# An antibody Fv against ribosomal protein bS6

The binder covers a face of the target built mainly from beta strands, where aromatic and aliphatic side chains lie beside charged ones, and it reaches the loops at both ends of the chain. The target is small ribosomal subunit protein bS6 from Bacillota.

Target sequence: MNKYELALVVSAKIEDDARTATVEKAKEYITRAGGTVTEVEDWGKKKLAYEVQKMSEAYYYFIQFDAEPTVPAEVEQDVRIMDNVLRFLVVRKDEK

Starting antibody Fv: VH: QVQLVQSGAEVKKPGSSVKVSCKASGYTFTKYNINWVRQAPGQGLEYLGIINPQVDVTNYNEKFKGRVTITADKSTSTAYMELSSLRSEDTAVYYCARDVHSPGGSRSSLAVWGQGTMVTVSS VL: DVVMTQSPLSLPVTLGQPASISCRSSQSLVYNNDINLLYWFQQRPGQSPRRLIYQASNRDSGVPDRFSGSGSGTDFTLKISRVEAEDVGVYYCMQGLQPVRTFGQGTKLEIK

Modelled complex:
Amino acid sequence: MNKYELALVVSAKIEDDARTATVEKAKEYITRAGGTVTEVEDWGKKKLAYEVQKMSEAYYYFIQFDAEPTVPAEVEQDVRIMDNVLRFLVVRKDEK
Amino acid sequence: QVQLVQSGAEVKKPGSSVKVSCKASGYTFTKYNINWVRQAPGQGLEYLGIINPQVDVTNYNEKFKGRVTITADKSTSTAYMELSSLRSEDTAVYYCARDVHSPGGSRSSLAVWGQGTMVTVSS
Amino acid sequence: DVVMTQSPLSLPVTLGQPASISCRSSQSLVYNNDINLLYWFQQRPGQSPRRLIYQASNRDSGVPDRFSGSGSGTDFTLKISRVEAEDVGVYYCMQGLQPVRTFGQGTKLEIK
Repeated sequence: MNKYELALVVSAKIEDDARTATVEKAKEYITRAGGTVTEVEDWGKKKLAYEVQKMSEAYYYFIQFDAEPTVPAEVEQDVRIMDNVLRFLVVRKDEK
Repeated sequence: QVQLVQSGAEVKKPGSSVKVSCKASGYTFTKYNINWVRQAPGQGLEYLGIINPQVDVTNYNEKFKGRVTITADKSTSTAYMELSSLRSEDTAVYYCARDVHSPGGSRSSLAVWGQGTMVTVSS
Repeated sequence: DVVMTQSPLSLPVTLGQPASISCRSSQSLVYNNDINLLYWFQQRPGQSPRRLIYQASNRDSGVPDRFSGSGSGTDFTLKISRVEAEDVGVYYCMQGLQPVRTFGQGTKLEIK
């Protein structure tokens, strides 16, 4: 059981409800893959260092989860195709 | 062992800037957030802000809006806090502190602290 | 912003006796219906702060079992069952719910 973080960069061009649904869907992908979501950090809207899909701002979320080593790859596959997710990154947070 | 080692004491004039460093060792620098906290003489702890060094994103206490800048250099495993337009009330000890991820799943804030950096602002 | 209020601000205690410190937040610190993102720190004279308690009630490694945290929602308590000389210092609560953390004012514990 390892500790992971999903950094989720969500479009600023959608309504609050759709943004919340996007974050909730990402959490569902984690739990369906066998992970346990431990925290969702909402870091708010941030200016992007460069334009992504013609956007200069996006919302940053950091989703903490515990999972077996096979789970991150499965989560990445699902998140990659999500609507309204501009970028994502899964990082192992615990030390080996 | 995990360590956060900060730069040495500074004496500054009002209106100038100070940049305090926080060098991390004993862990993978980009995996954990770095927080900055200060403490004026005889006063309590005051939070300045946080950086996620993996994605280079920050949050700041609105009290310091426009005056504080927190950065990280992955190549040297060092976080920095710069405070501009210094005033006498900015005289304080400045601390960096690292989060951890606790057994049992949740992130867990300010677990490991640096030794502190005294910044004195006087004319 | 989440305001954290401690009481008392000064706590003289007889050696060997219990001590209790209260912390109140201006809004609930409950996360996921059961986790309280409340932290306790000790700062001994001349030292950096040290975390004692995370998530309201979990003792950090190496923290003596005479320290305990309790509470939920907006009301939290740090207890020391039997105060020892090395417990002298200032104690702070902190909320970890919002990205910008906030501290209580501190409670100075002294041996009378």

All structures and binding effects here are computed estimates, which experiments would have to confirm. Binder residues are marked heavy or light, and numbering runs sequentially along each chain, without an antibody numbering scheme. Each variant is made from the baseline, the best design so far, and compared with it.

## CDR-H3 and the target's charged residues

Consider heavy Arg107 to Ile. Does it raise, lower, or preserve binding to the target?

Result: It lowers predicted binding, so the start remains the baseline.

In CDR-H3, the arginine forms salt bridges with target Glu39 and Glu41, and its backbone hydrogen-bonds to that same Glu39. The variant cannot be placed reliably on the target, but a neutral, greasy isoleucine is probably a poor partner for this acidic strand.

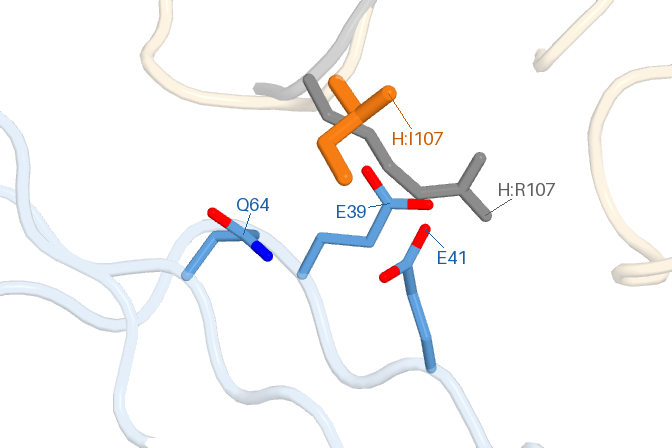
Heavy Arg107 to Ile, with the old side chain gray, the new one orange, and target Glu39, Glu41 and Gln64 blue. Each close-up shows one of several predicted models, with close polar atoms joined by dashes; the description keeps to bonds found in a majority of the models.

Does the variant with heavy His101 to Tyr and heavy Pro103 to Arg hold on to the target more tightly?

Result: Seemingly yes; the modelled grip tightens, and both swaps enter the baseline.

The histidine lay against target Lys3 and Lys93, whereas the tyrosine lies against Gln64 and Lys93. The proline only grazed target Lys3, while the arginine reaches Glu95 with a salt bridge and a backbone hydrogen bond. Heavy Tyr32 also gains contact with target Asp94. Either swap could be responsible.

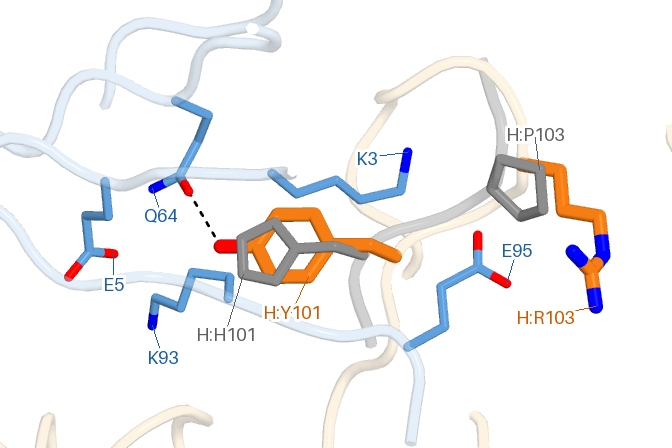
Heavy His101 to Tyr and Pro103 to Arg, with target Lys3, Gln64, Lys93 and Glu95.

## Around target Trp43 and Phe62

True or false: with heavy Asn33 to Gln, the binder no longer binds as well as the baseline.

Result: True, it is predicted to bind less well, and Asn stays.

Both amides rest on target Trp43 from CDR-H1, so the extra methylene may simply fit less comfortably. Heavy Arg103 also loses its salt bridge to target Glu95, though that need not be the cause.

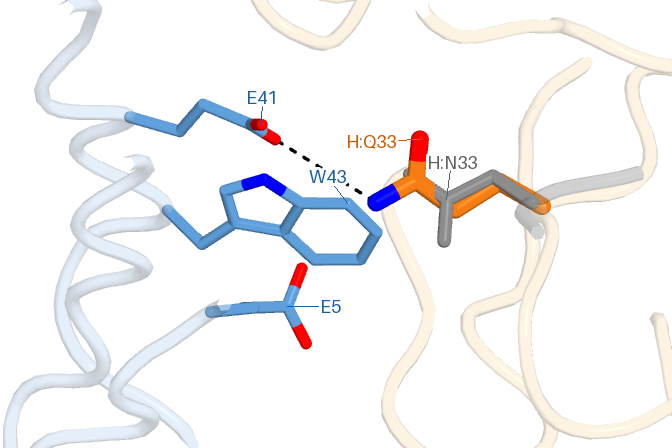
Heavy Asn33 to Gln, with target Glu5, Glu41 and Trp43.

Is the variant with heavy Asn33 to Ser, Gln54 to Tyr and Val57 to Ile a poorer binder than the baseline?

Result: Yes, a far poorer one by prediction, and it is set aside.

In the baseline, heavy Asn33 meets target Trp43. From CDR-H2, heavy Gln54 covers target Leu89 and Val91, and heavy Val57 covers target Trp43, Lys46 and Tyr60. With no dependable structure for the variant, we cannot divide the blame.

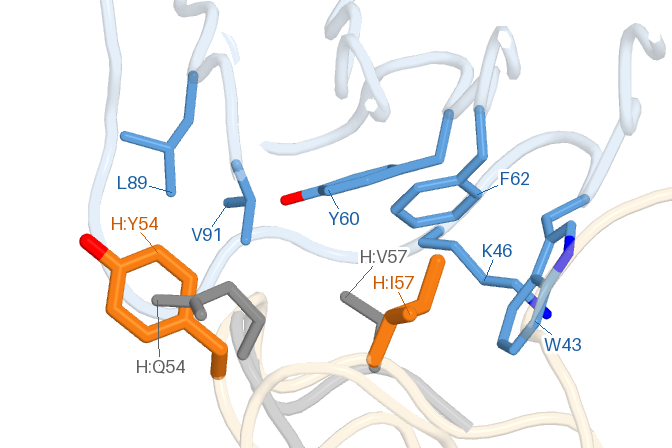
Heavy Val57 to Ile and Gln54 to Tyr, laid onto the baseline pose, with target Trp43, Lys46, Tyr60, Leu89 and Val91.

May I ask whether heavy Ile50 to Glu, light Leu37 to Phe and light Pro99 to Gln together reduce the binder's hold?

Result: Yes, the computed hold is greatly reduced, and none is kept.

Heavy Ile50 and light Pro99 both press on target Trp43, while light Leu37 only brushes target Glu39. The new arrangement is uncertain. Putting charged and polar groups where nonpolar ones flanked the indole ring is a plausible cost.

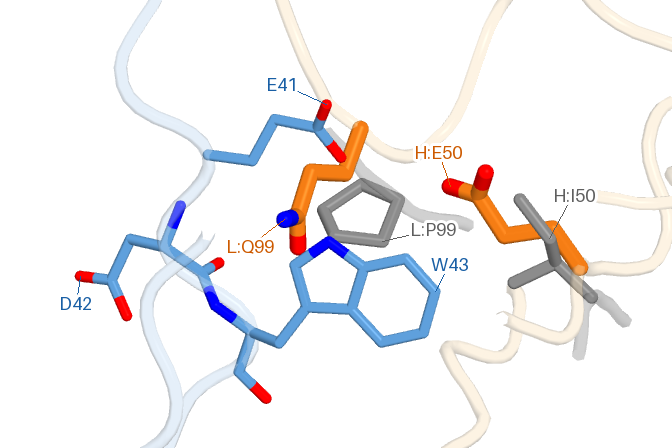
Light Pro99 to Gln and heavy Ile50 to Glu, with target Glu41, Asp42 and Trp43.

Consider heavy Val55 to Leu. Does binding rise, fall, or stay level?

Result: Predicted binding falls sharply, and the baseline stands.

This CDR-H2 valine sits against target Phe62, and the leucine variant yields no trustworthy placement. Both side chains are hydrophobic, so shape may be the issue: leucine branches one carbon farther from the backbone.

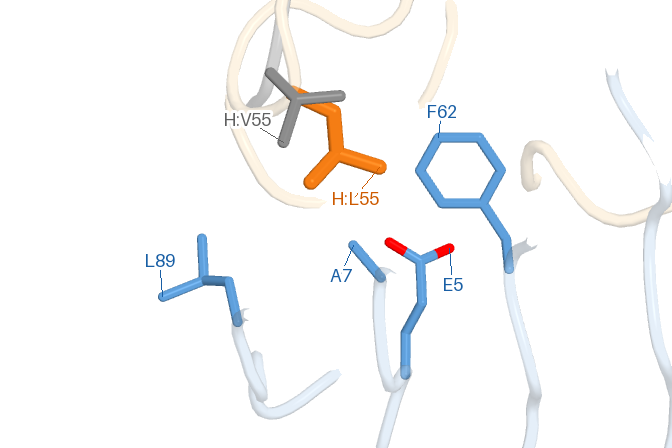
Heavy Val55 to Leu, laid onto the baseline pose, with target Ala7, Phe62 and Leu89.

## The heavy loops across the target's tail and sheet

Does the variant with heavy Tyr32 to Asp, Tyr101 to Lys and Gly104 to Asp hold on more tightly?

Result: Seemingly not; its modelled grip loosens, and we keep the baseline.

Heavy Tyr32 lay against target Asp94 and bonded to its backbone, but Asp only skims target Lys93. Heavy Lys101 still touches target Lys93 and now hydrogen-bonds to Gln64. Heavy Asp104 finds no lasting partner where glycine grazed target Lys3 and Asp66. Elsewhere, heavy Thr28 bonds to the backbone of target Lys96, and the heavy Arg103 salt bridge disappears. Losing the aromatic rings may be the main cost.

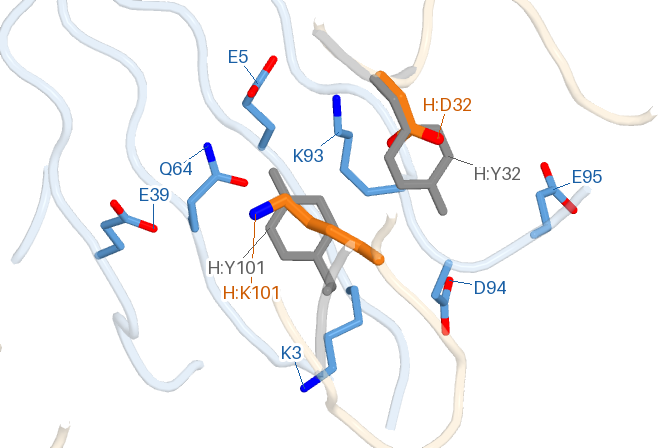
Heavy Tyr101 to Lys and Tyr32 to Asp, with target Gln64, Lys93, Asp94 and Glu95.

True or false: with heavy Asn33 to Phe, heavy Tyr101 to Ala and light Ile35 to Glu, binding falls short of the baseline.

Result: True, it is predicted to fall far short, and the swaps are dropped.

The new contacts are unresolved. Phenylalanine might crowd target Trp43, where asparagine rested, and alanine lacks the ring that covered target Gln64 and Lys93. Light Ile35 had only a glancing contact with target Thr38.

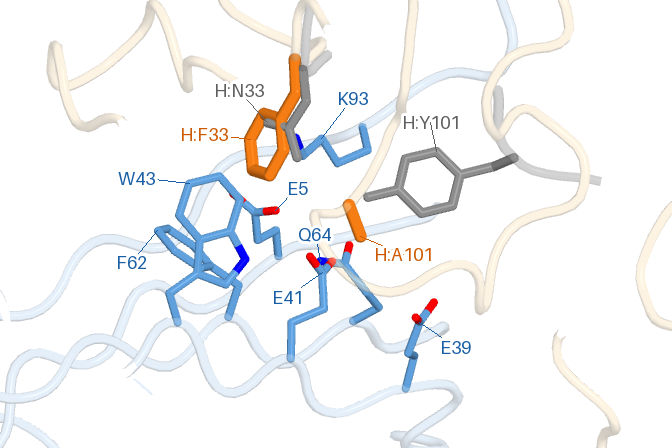
Heavy Tyr101 to Ala and Asn33 to Phe, laid onto the baseline pose, with target Trp43, Gln64 and Lys93.

Is the heavy Lys31 to Glu variant a poorer binder than the baseline?

Result: Yes, it is expected to be much poorer, so Lys stays.

This CDR-H1 lysine lies along target Val91 and Arg92, makes hydrogen bonds involving backbone with target Arg92 and Lys93, and forms a salt bridge with Asp94. The variant has no reliable structure, but reversing the charge probably brings repulsion from the acidic residues of the target's tail.

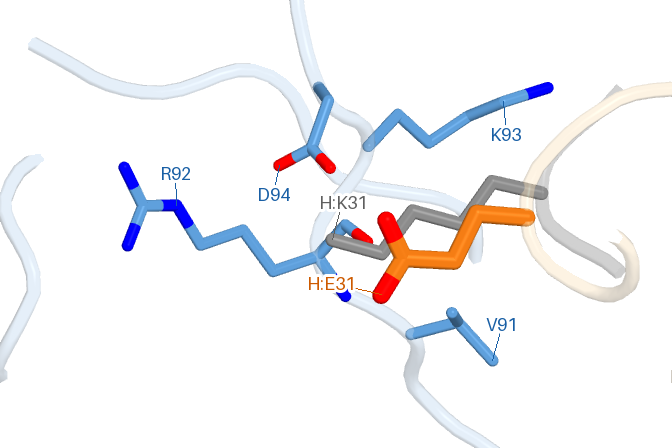
Heavy Lys31 to Glu, with target Val91, Arg92, Lys93 and Asp94.

If you don't mind my asking, does heavy Asn33 to Gln with light Asn32 to Pro reduce the hold?

Result: Yes, the predicted hold is much reduced, and neither swap is kept.

The heavy asparagine rested on target Trp43, and the light one just reached target Val37. Where their replacements sit is unclear. Since the glutamine alone cost less, the proline seems to add harm, perhaps by constraining the CDR-L1 backbone.

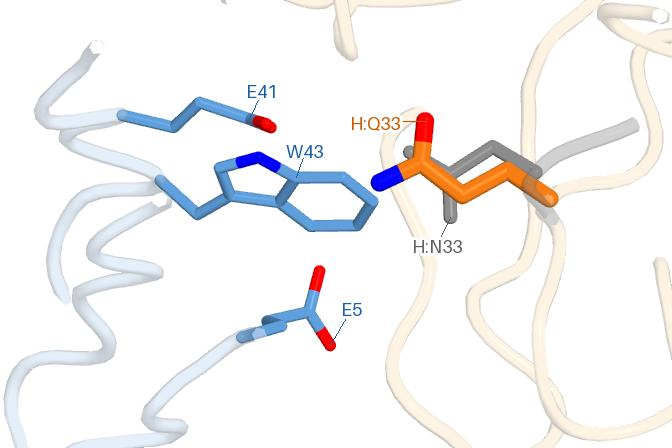
Heavy Asn33 to Gln, beside target Glu5, Glu41 and Trp43.

Consider heavy Asn52 to Phe. Does it raise, lower, or preserve binding?

Result: It lowers computed binding greatly, leaving the baseline unchanged.

This CDR-H2 asparagine nestles against target Trp43 and Phe62. The variant settles into no convincing position, and a reasonable inference is that a phenyl ring overfills space suited to a small amide.

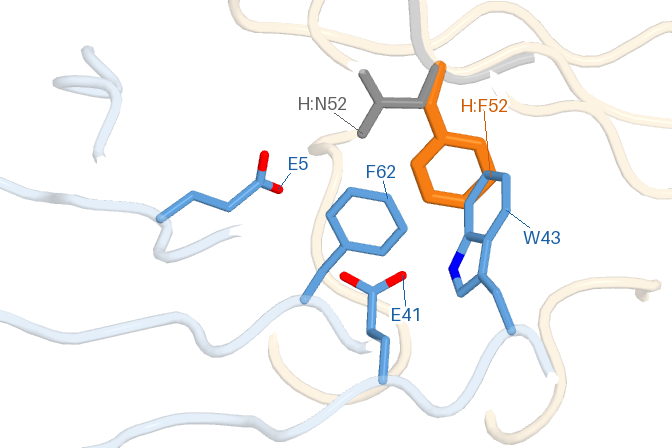
Heavy Asn52 to Phe, laid onto the baseline pose, with target Trp43 and Phe62.

Does the heavy Gly104 to Tyr variant hold on more tightly?

Result: Seemingly not; its predicted grip stays similar, and the baseline keeps Gly.

Like glycine, tyrosine only brushes target Lys3 and Asp66, adding a faint touch on Thr38. Contacts at the tail reshuffle: heavy Lys31 replaces heavy Arg103 as the salt-bridge partner of target Glu95, and heavy Tyr32 moves from target Asp94 to the Lys93 backbone. There seems to be room for the ring but little for it to do.

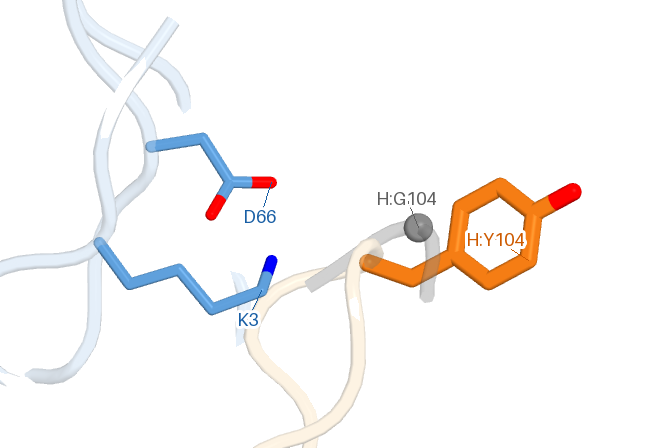
Heavy Gly104 to Tyr, with target Lys3 and Asp66.

## From CDR-L1 across the sheet to CDR-H2

True or false: with light Tyr31 to Ser, the binder no longer binds as well as the baseline.

Result: False; it is predicted to bind better, and Ser joins the baseline.

The tyrosine covered target Glu39 and Val40 and bonded to the latter's backbone, while serine makes no persistent contact. That local loss does not explain the gain. Farther off, heavy Thr28 gains hydrogen bonds to target Glu95, heavy Arg103 loses its salt bridge there, and heavy Tyr32 shifts from target Asp94 to the Lys93 backbone. Perhaps the smaller residue lets the Fv settle differently.

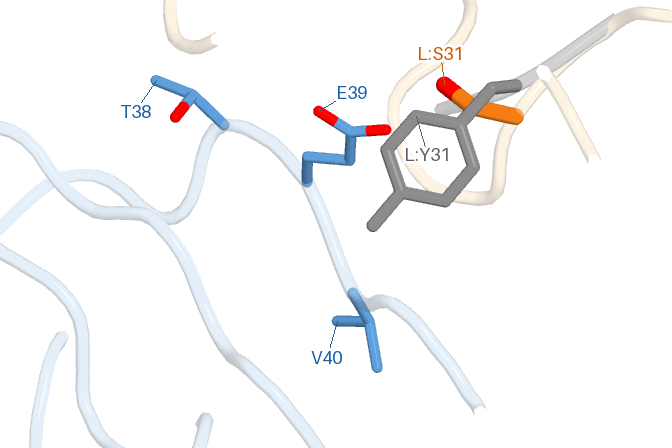
Light Tyr31 to Ser, with target Thr38, Glu39 and Val40.

Is the variant with heavy Val55 to Phe, heavy Arg103 to Pro and light Pro99 to Val a poorer binder?

Result: No, it is a far better one by prediction, and it becomes the baseline.

Heavy Val55 reached only target Phe62, whereas phenylalanine spreads over Ala7, Tyr60, Phe62 and Leu89. Heavy 103, a proline again, trades target Met1 for Asn2 and Lys3, and light Val99 keeps the contact with target Trp43. Among other shifts, heavy Val57 gains target Phe62, the heavy Gly105 backbone bonds to target Thr38, and heavy Thr28 releases target Glu95. Fuller cover of the hydrophobic patch is an appealing explanation, but no swap is tested alone.

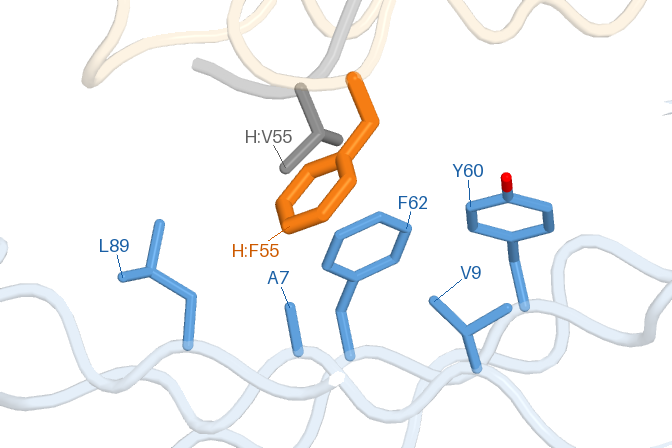
Heavy Val55 to Phe, with target Ala7, Val9, Tyr60, Phe62 and Leu89.

Might I ask whether heavy Val57 to Thr, heavy Val100 to Trp and light Asn32 to Ile reduce the hold?

Result: Yes, the modelled hold is reduced, and the baseline stands.

Heavy Thr57 keeps target Trp43 and Tyr60 but loses Lys46 and Phe62, so a hydroxyl may suit this aromatic surface less than a methyl. Heavy 100 has no stable contact either way. Light Ile32 turns glancing touches into packing against target Val37, Thr38 and Glu39, while light Asn33 loses target Thr38.

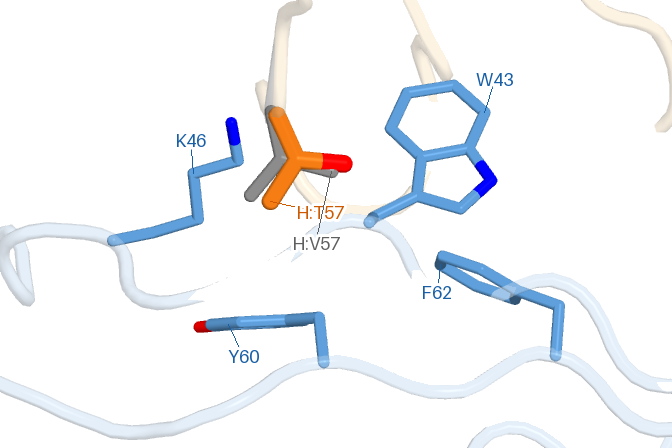
Heavy Val57 to Thr, with target Trp43, Lys46, Tyr60 and Phe62.

Consider heavy Phe55 to Ile, Ser102 to Glu and Arg107 to Thr. Do they raise, lower, or preserve binding?

Result: They lower predicted binding by a wide margin and are not kept.

Isoleucine retains target Tyr60 and Phe62 but misses Ala7 and Leu89. Threonine hydrogen-bonds to target Glu39 but gives up the Glu41 salt bridge, and the new glutamate, like the serine, hardly meets the target. Heavy Ser106 loses its bond to target Thr38, while heavy Gln54 and Asn59 gain packing against target Val91 and Trp43, respectively. The lost ring and lost positive charge are both suspects.

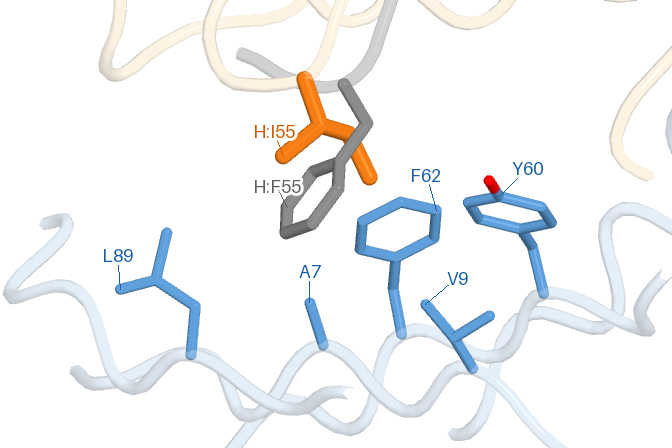
Heavy Phe55 to Ile, with target Ala7, Val9, Tyr60, Phe62 and Leu89.

## The whole interface

The best design carries heavy Val55 to Phe, heavy His101 to Tyr, light Tyr31 to Ser and light Pro99 to Val. It is predicted to bind far better than the start, with a confidently modelled interface.

Its sequence: VH: QVQLVQSGAEVKKPGSSVKVSCKASGYTFTKYNINWVRQAPGQGLEYLGIINPQFDVTNYNEKFKGRVTITADKSTSTAYMELSSLRSEDTAVYYCARDVYSPGGSRSSLAVWGQGTMVTVSS VL: DVVMTQSPLSLPVTLGQPASISCRSSQSLVSNNDINLLYWFQQRPGQSPRRLIYQASNRDSGVPDRFSGSGSGTDFTLKISRVEAEDVGVYYCMQGLQVVRTFGQGTKLEIK

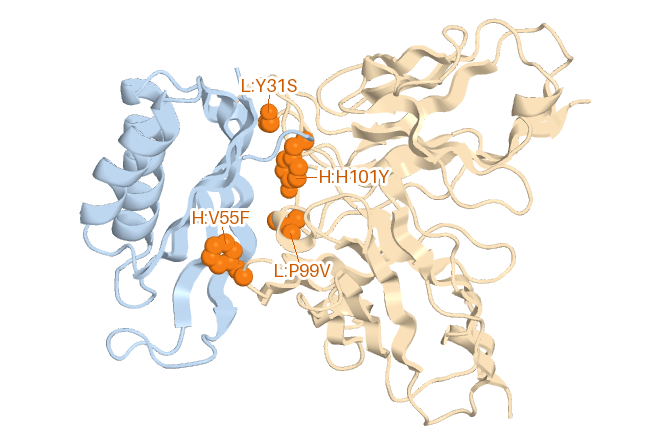
The final complex, with the target pale blue, the binder pale orange, and side chains that differ from the start as orange spheres.

What does this target want? The predictions favor close cover of its hydrophobic patch: compact Asn at heavy 33 and 52, nonpolar residues at heavy 50, heavy 57 and light 99 around target Trp43, and Phe at heavy 55. They also favor Tyr at heavy 101, against target Gln64 and Lys93. Apart from the asparagines, these preferences rest on combined swaps.

At the acidic margins, they favor positive charge, with heavy Arg107 facing target Glu41 and heavy Lys31 along the tail. Light 31 does better with small Ser than with Tyr. They argue against removing or reversing those charges, enlarging heavy 33 or 52, placing Leu at heavy 55, and making the nonpolar contacts around target Trp43 polar.